Side-chain swaps in a minibinder against an Intrasporangium DUF4265 protein

A loop tryptophan marks the site on this target, a DUF4265 domain-containing protein from Intrasporangium. The site also takes in a glycine-rich strand, one face of a helix and a second tryptophan.

Target sequence: MRRSVDTTVLSVSDSKSMVQVRFHLVPDAQARTSVESEGLWASDLGDGTFRLANVPWFVTGVAFDDIVEAETGADGRLWVTRVRQWSGRNVVRVSLNVQGDPDAVVEHVGTEFTNLGVDAEGMGPPSWMLALDIPAEADLGAIKSLLRAGAEAGRWTFEEACVGARWDDL

Starting 72-residue minibinder: MKKYFIKIRFNDPDFFFGNIIYIFAESPRPIPIDIDDVKYLKIKDEDGKVKEVDDDNEDDLKDLLKDYLIPL

Modelled complex:
């Protein structure tokens, strides 16, 4: 049963109630990024916990809609101390091998995954990446097969940033 | 819920890993950049209708962002 909060009311007030929570990043030896932290938007749940509202681009072990604990640091920022509850969603990041028009390639690839019920956030240039937000109820076998087929065809490489046992068993 | 494709171009000198963001979503989501840094927005809705706007008209840009994203 969906909570009985009016969707219109939520959309009006949600951005004003959102805060950034930050994750320390482990340095990436692949030199994909030199970013030392990643901020994600989250809803403040009022008890020192926060529900994530972005799919992570860099941090691993964290998914959209996860509940995390965070504490205000000396710099005034909210730093995540642990993941309290995994949402059941998986996160896979796809590094695209772009040939031709990047916008057309990104739209085509993104559409292939959205046809399977997957949401995504992407970025570029100079390299092009899609961070896939995979619902727990999605056809994980079909999604995993698409990822493998694209990798075998040289269309992309991918990283399983946050995946559960059901994903691993496929 | 309806699926949409959004392309955002922005100018943030502190955002060193690109200047274009793409979003594929069924519902509005917050963007990871300041709305005042957005320079161009293209939205393709589930019917294939395309709306495009740039910062020549800041009011239209911000109104369109509000319709499809949760602004900061």
């Amino acid at each position: 049963m969906r909570r009985s909060v009016d969707t219109t009311v939520l959309s009006v007030s949600d951005s004003k109630s959102m805060v950034q929570v930050r994750f320390h990043l482990v340095p990436d030896a692949q030199a994909r990024t030199s970013v030392e932290s990643e901020g994600l938007w989250a809803s403040d749940l009022g008890d020192g916990t926060f529900r994530l509202a972005n799919v992570p681009w860099f941090v691993t072990g964290v998914a959209f809609d996860d509940i995390v604990e965070a504490e205000t640091g000396a710099d005034g920022r909210l730093w995540v101390t642990r993941v309290r509850q995994w949402s059941g969603r998986n996160v896979v990041r796809v590094s695209l091998n772009v040939q031709g028009d990047p916008d057309a390639v990104v739209e085509h690839v993104g559409t292939e995954f959205t046809n399977l019920g997957v949401d995504a956030e992407g970025m570029g240039p100079p390299s092009w990446m899609l961070a896939l937000d995979i619902p727990a109820e999605a056809d994980l076998g079909a999604i995993k097969s698409l990822l493998r087929a694209g990798a075998e065809a040289g269309r992309w490489t991918f990283e399983e940033a946050c995946v559960g046992a059901r994903w691993d068993d496929l | 819920m309806k699926k949409y494709f959004i392309k955002i171009r922005f100018n943030d000198p502190d955002f060193f890993f690109g200047n274009i963001i793409y979003i594929f979503a069924e519902s509005p989501r917050p963007i990871p950049i300041d709305i005042d840094d957005v320079k161009y927005l293209k939205i393709k809705d589930e019917d294939g209708k395309v709306k495009e706007v740039d910062d020549d008209n800041e009011d239209d840009l911000k109104d369109l962002l509000k319709d499809y994203l949760i602004p900061l």

All structures and outcomes here are computed predictions, untested by experiment.

At the start, the binder's second strand pairs with the backbone of target A120, G122 and G124, placing binder Y22 and F24 against the helix. Binder F15, I21 and P32 meet the target's loop tryptophan, W57, while binder P30 and L72 meet target W41. Each variant is made from the working design, the best so far, and its swaps carry forward only if predicted binding improves.

Variant 1. The combination I21L, P71L and L72P is predicted to be helpful. On the second strand, leucine 21 keeps the contact with target W57. At the binder's C-terminus, proline 72 still rests on target W41 and adds M18, both suitable partners for a nonpolar ring, while position 71 has no stable contact either way. The added packing may explain the gain, though no swap is isolated. All three enter the working design.

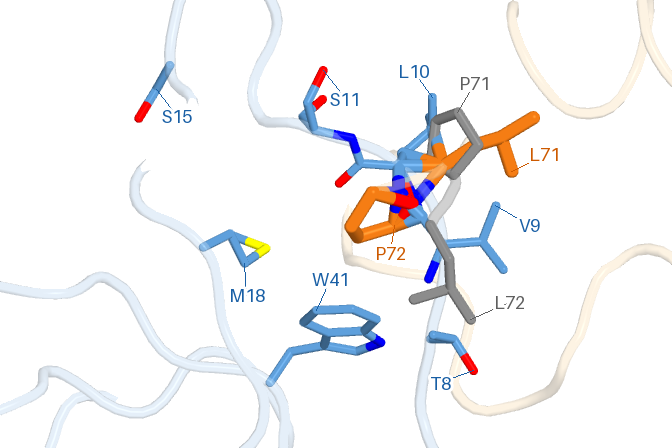
L72P and P71L near target M18 and W41, with old side chains gray, new ones orange and target residues blue. These views use one predicted model apiece and draw its polar contacts as dashes; some don't hold up in repeat predictions, and the text doesn't count them.

Variant 2. With F5N, A25V and I35L, predicted binding is greatly reduced. On the first strand, a phenyl ring lying against target E107 gives way to a hydrogen bond from asparagine. Valine 25 meets target D119 more fully, position 35 stays off the interface, and the binder shifts. The small amide may be a poor substitute for the ring's broad surface.

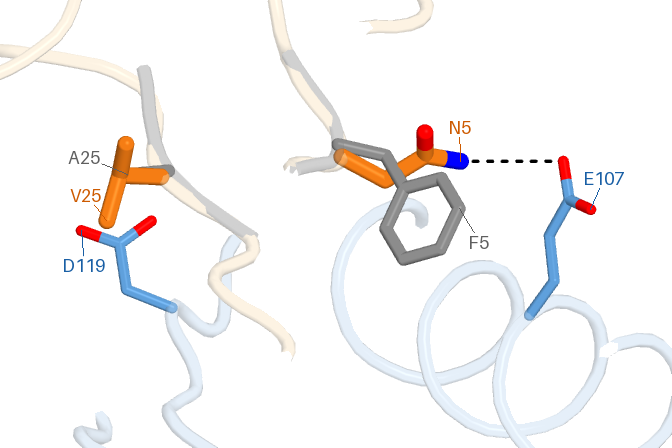
F5N and A25V with target E107 and D119.

Variant 3. Predicted binding is improved by I20T, I23Y and R29K. Threonine 20 keeps the backbone bond to target G124 but leaves P125, and tyrosine 23 reaches target E121 from a previously almost idle position. In the following loop, lysine 29 gives up arginine's salt bridges to target D119 and D133, but also its closeness to the positive R89. New packing or reduced repulsion could contribute, as could binder F16 settling on target W57 and F58. The working design adopts all three swaps.

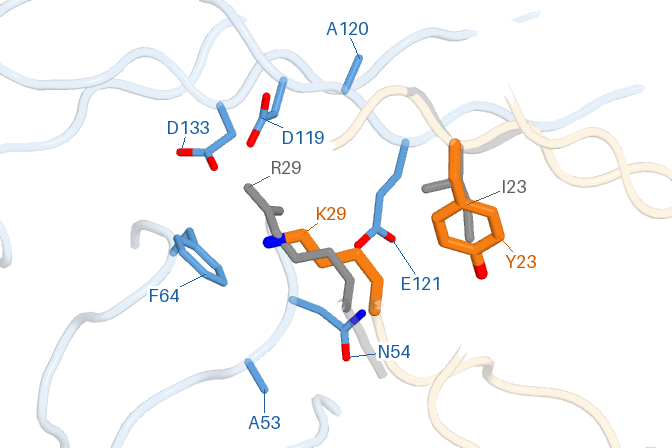
R29K and I23Y with target F64, D119, E121 and D133.

Variant 4. Together, F5L, F15Y and L21M are predicted to be very harmful. Leucine 5 and methionine 21 retain their target partners, E107 and W57, but tyrosine 15 loses the loop's phenylalanine contact with W57 and the binder moves. The added hydroxyl may fit poorly there, although the other swaps could share the cost.

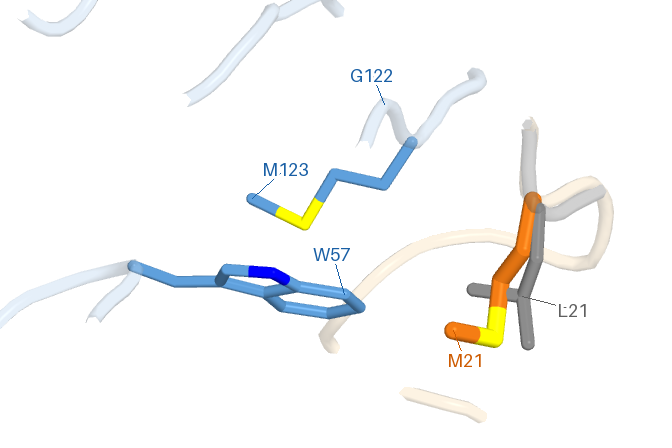
L21M with target W57, G122 and M123.

Variant 5. K7M, F16L and F24H reduce predicted binding. Neutral methionine 7 touches target D103 without a salt bridge, and leucine 16 leaves target W57 and F58 for V35. Histidine 24 hydrogen-bonds to the target helix backbone but no longer packs against A120 or L130, suggesting that polar bonds do not repay lost nonpolar contact.

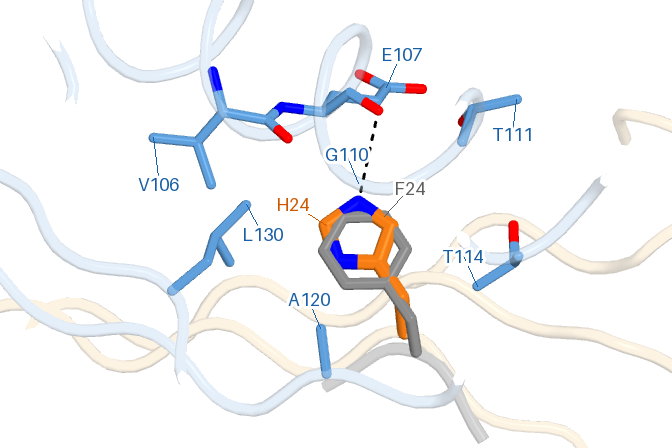
F24H among target V106, G110, T114 and L130.

Variant 6. The set K7I, L21N and F24W is predicted to be harmful. Position 7 again loses its salt bridge, and asparagine 21 puts a polar group against target W57. Tryptophan 24 keeps phenylalanine's neighbours and bonds to target T111, but the backbone bond to A120 disappears as the binder shifts, perhaps to accommodate the combined changes.

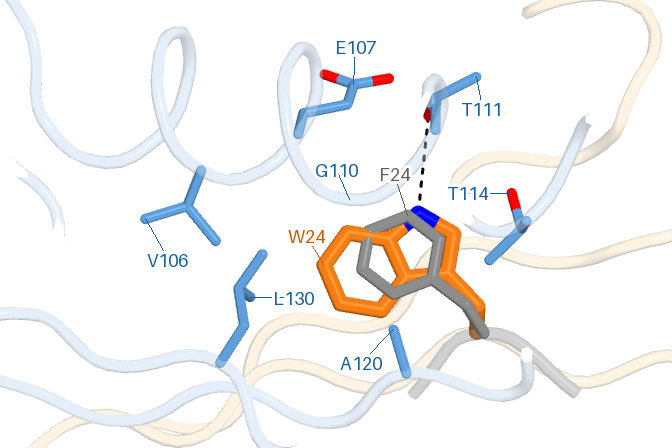
F24W with target T111, A120 and L130.

Variant 7. Predicted binding is reduced with A25G, P32S and K44Q. Serine 32 touches target W41 where proline touched W57, and glutamine 44, on the third strand, loses the salt bridge to target E107. Position 25 remains marginal. Beyond those losses, adding glycine and removing proline may loosen the binder's backbone.

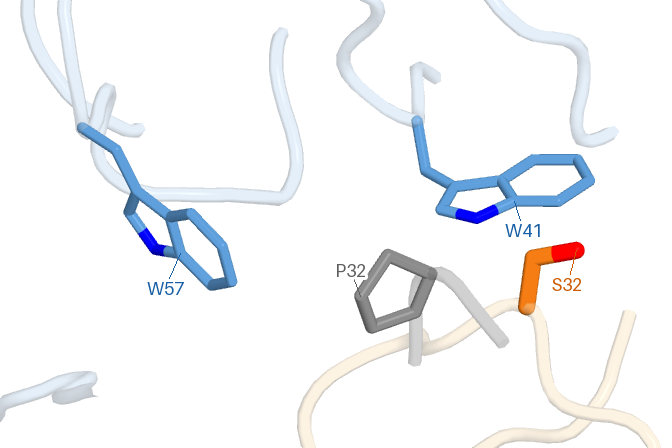
P32S with target W41 and W57.

Variant 8. Y22W, A25D and P30L are predicted to be strongly harmful. The binder can no longer be placed reliably, so its new contacts are unknown. Previously, Y22 hydrogen-bonded to target D103 and lay against V106 and W128, while binder P30 nestled among target M18, W41, A53 and N54. Larger residues may not fit, and aspartate 25 could repel target D119.

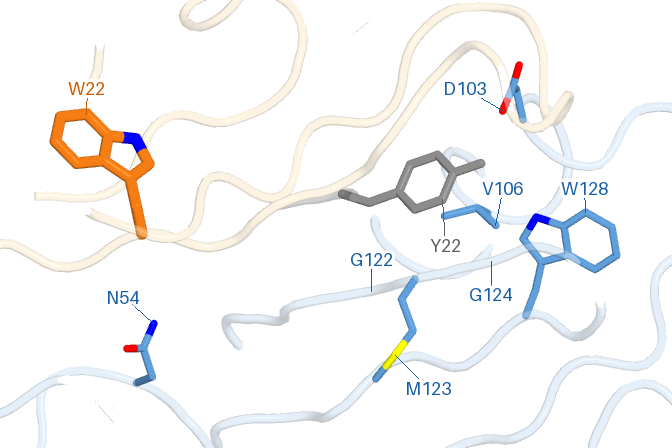
Y22W, laid onto the working design's pose, near target D103, V106 and W128.

Variant 9. With P30L, P32W and I70H, predicted binding is sharply reduced. Leucine 30 abandons proline's niche and its backbone bond to target N54, tryptophan 32 leaves target W57 for T7 and T8, and histidine 70 loses target M18. The repositioned binder engages the target's N-terminal stretch, apparently a poor exchange.

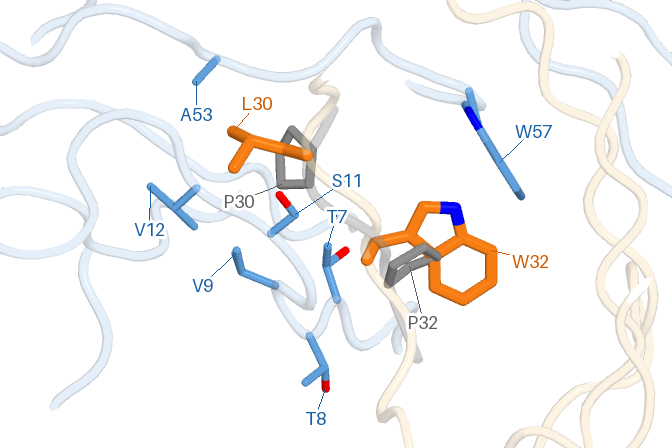
P30L and P32W with target T7, T8, A53 and W57.

Variant 10. F15L, Y22Q and I70A greatly reduce predicted binding. Glutamine 22 preserves strand pairing and contact with target V106, but loses the hydrogen bond to D103 and packing against G122, M123 and W128. The smaller residues at binder positions 15 and 70 let go of target W57 and M18. The cost plausibly reflects thinner packing in all three places.

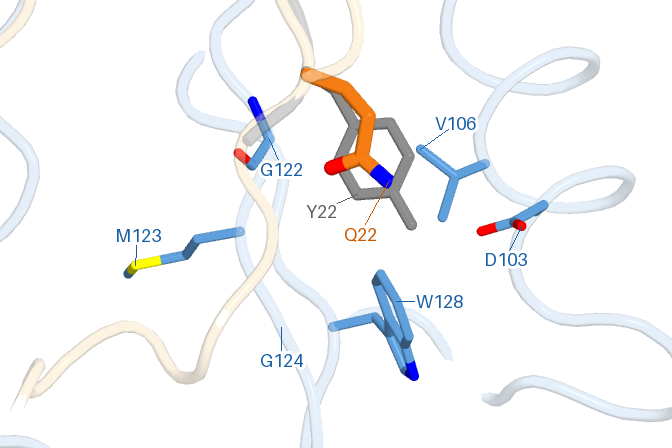
Y22Q with target D103, V106 and W128.

Variant 11. The swaps F16N, Y22K and K29R are predicted to be very harmful. Lysine 22 forms a salt bridge with target D103, and arginine 29 regains its bridges along with its proximity to target R89. However, asparagine 16 loses target W57 and F58, and position 22 loses target M123. Extra charge pairs seem unable to replace two aromatic rings.

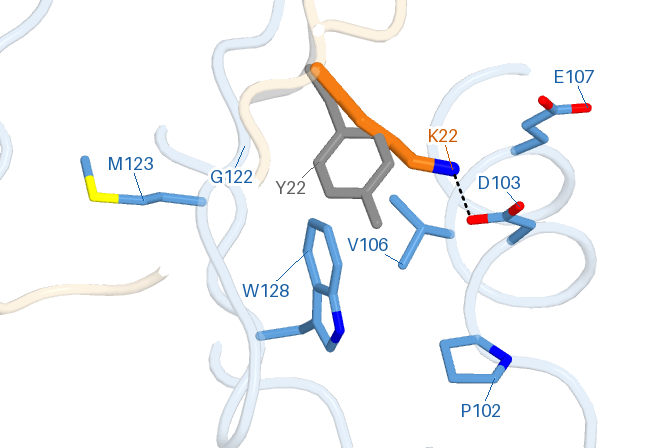
Y22K beside target D103, V106 and W128.

Variant 12. Predicted binding is reduced by G18W, E26H and I31L. Tryptophan 18 lies on target M123 and G124 but lacks glycine's backbone bond to P125. Histidine 26 adds hydrogen bonds to target T114 and D119, and leucine 31 keeps the backbone bond to target W41. The binder shifts and its F16 leaves target W57 and F58, which may outweigh the additions.

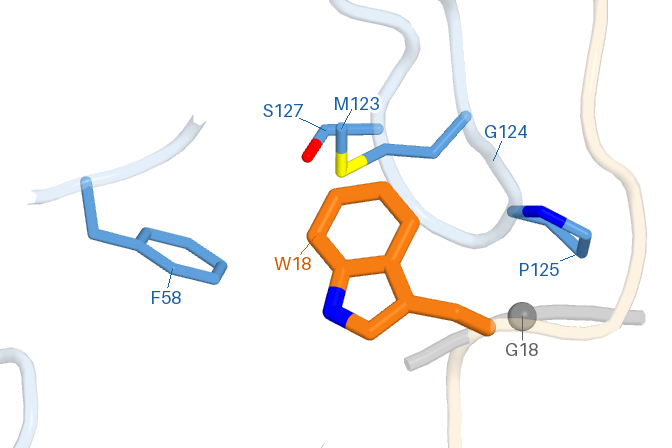
G18W with target M123, G124 and P125.

Variant 13. Combining F5N, F17M and F24W is predicted to be highly harmful. Asparagine 5 again trades packing for a hydrogen bond to target E107, and methionine 17 exchanges target P126 and S127 for W57 and F58. Tryptophan 24 keeps most contacts, this time including the backbone bond to target A120. The contacts do not clearly explain so large a drop, though F5N also accompanies one in variant 2.

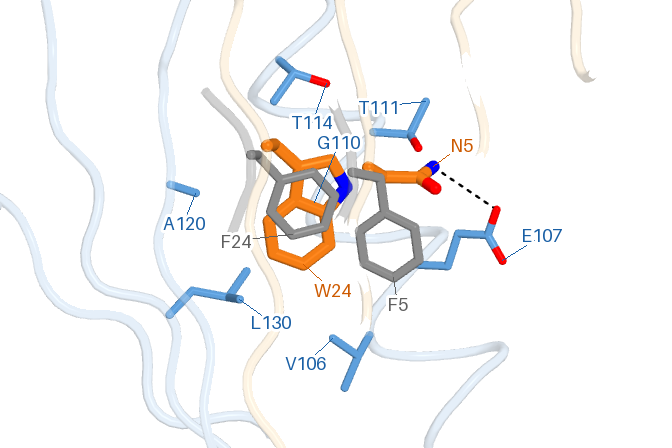
F24W and F5N with target E107, T114 and A120.

Variant 14. L21M, I31K and I70S leave predicted binding much reduced. Lysine 31 gains a salt bridge to target E38 but loses the backbone bond to W41, and serine 70 loses target M18. Methionine 21 stays on target W57, yet binder F15 and F16 both leave it as the pose changes. The new charge may draw its loop out of position.

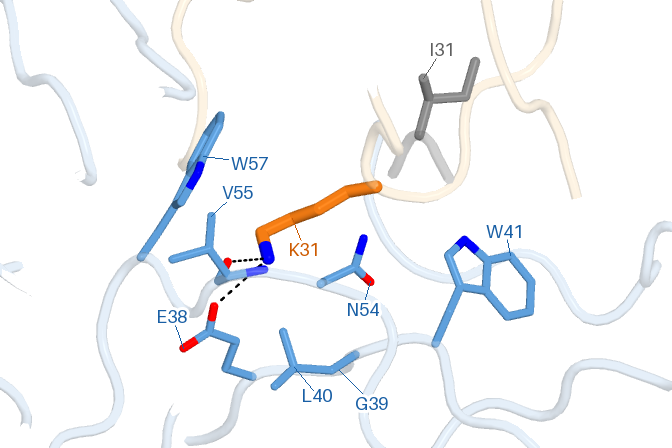
I31K with target E38, W41, V55 and W57.

Variant 15. F17G, L21I and P30A are predicted to be very harmful. Glycine 17 has no side chain to cover target M123, P126 and S127, and alanine 30 holds none of proline's contacts. Isoleucine 21 meets target W57 as it did at the start, so the two truncations are likelier causes of the drop and the accompanying shift.

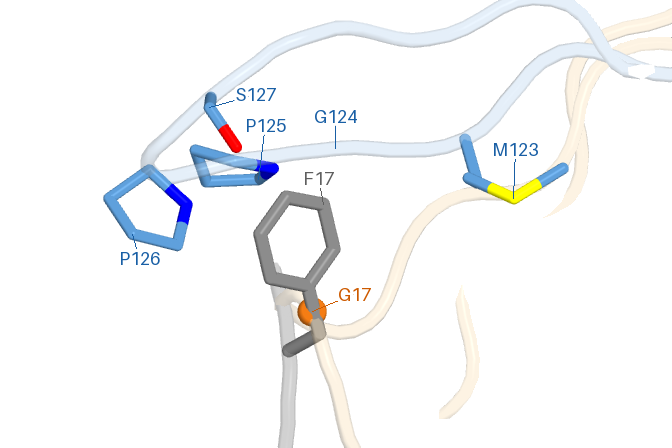
F17G with target M123, P126 and S127.

Variant 16. Predicted binding is strongly reduced with F15Y, G18Q and F24Q. Tyrosine 15 again loses target W57, and glutamine 18 loses the backbone bond to target P125. Glutamine 24 hydrogen-bonds to the target helix but gives up packing against V106, T114, A120 and L130, consistent with a pocket that prefers a nonpolar ring.

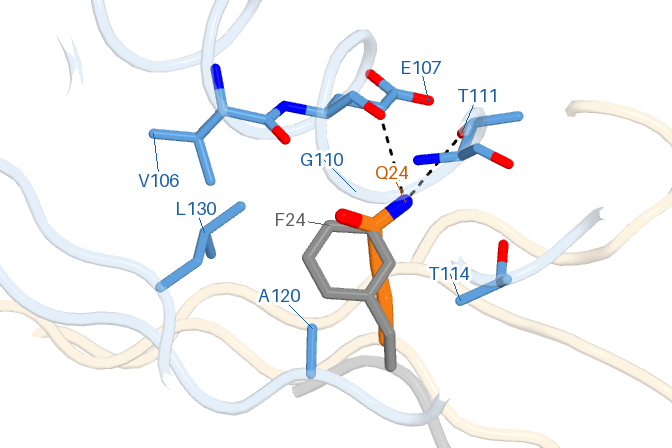
F24Q among target V106, T111, T114 and L130.

Variant 17. The trio N19Q, L21Y and K29R is predicted to be severely harmful. Glutamine 19 keeps its strand pairing but slips off target P125, and tyrosine 21 turns from target W57 to hydrogen-bond with E121. Arginine 29 restores its salt bridges while again approaching target R89. Lost packing and charge repulsion could both contribute.

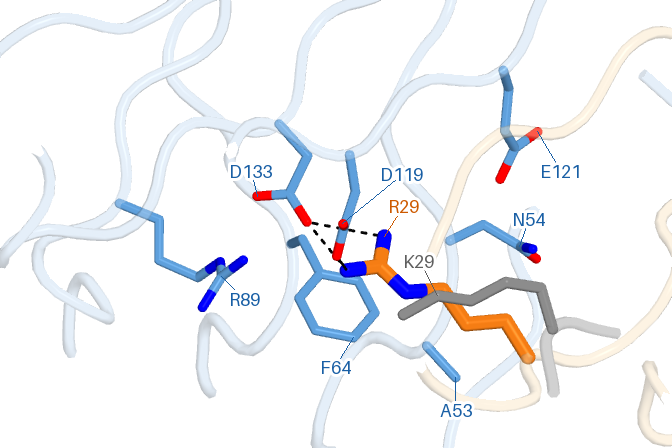
K29R with target R89, D119 and D133.

Variant 18. With F17V, L21F and Y22N, predicted binding is greatly reduced. Valine 17 and phenylalanine 21 both touch target W57 and M123 in an altered pose. Asparagine 22 keeps its backbone bond but no longer reaches target D103, M123 or W128. As in variant 10, an amide appears unable to do tyrosine's work.

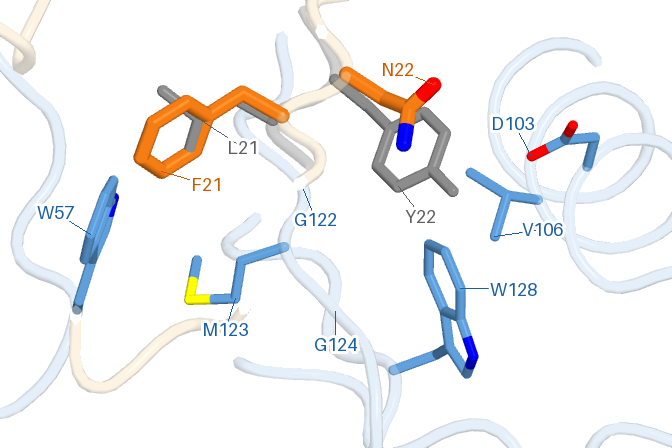
Y22N and L21F with target W57, D103, M123 and W128.

The best design overall is variant 3, carrying I20T, L21 from the I21L swap, I23Y, R29K, P71L and L72P. Its predicted binding is greatly improved over the start, and its interface is modelled with confidence.

Final sequence: MKKYFIKIRFNDPDFFFGNTLYYFAESPKPIPIDIDDVKYLKIKDEDGKVKEVDDDNEDDLKDLLKDYLILP

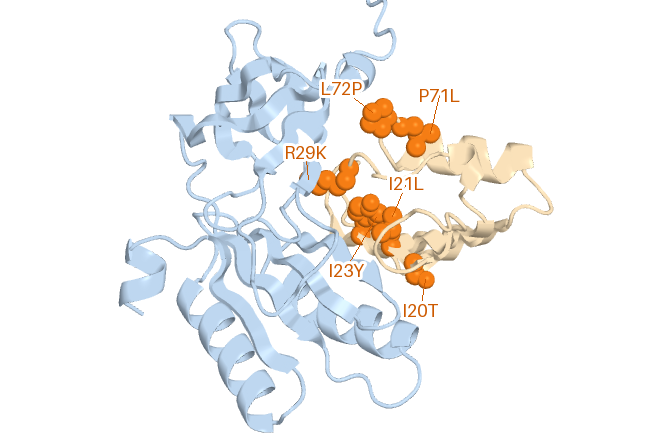
The final complex, with the target pale blue, the binder pale orange and side chains that differ from the start as orange spheres.

The predictions favor a binder strand paired with target A120, G122 and G124, bearing two aromatic anchors. Tyrosine 22 combines ring packing with a hydrogen bond to target D103, and phenylalanine 24 fills the pocket between the target helix, A120 and L130. Around target W57, F58 and M123 to S127, they favor binder phenylalanines at 15 to 17, glycine at 18, leucine at 21 and proline at 32. Binder P30, I31, I70 and P72 suit the patch around target W41 and M18, while binder F5, K7 and K44 complement the acidic helix face. Threonine 20, tyrosine 23 and lysine 29 are favored as a group.

Because swaps always come in threes, each positional preference is an inference. On that basis, the predictions disfavor replacing the aromatic anchors, shrinking the loop phenylalanines, removing proline 30, and exchanging nonpolar packing for extra hydrogen bonds or salt bridges.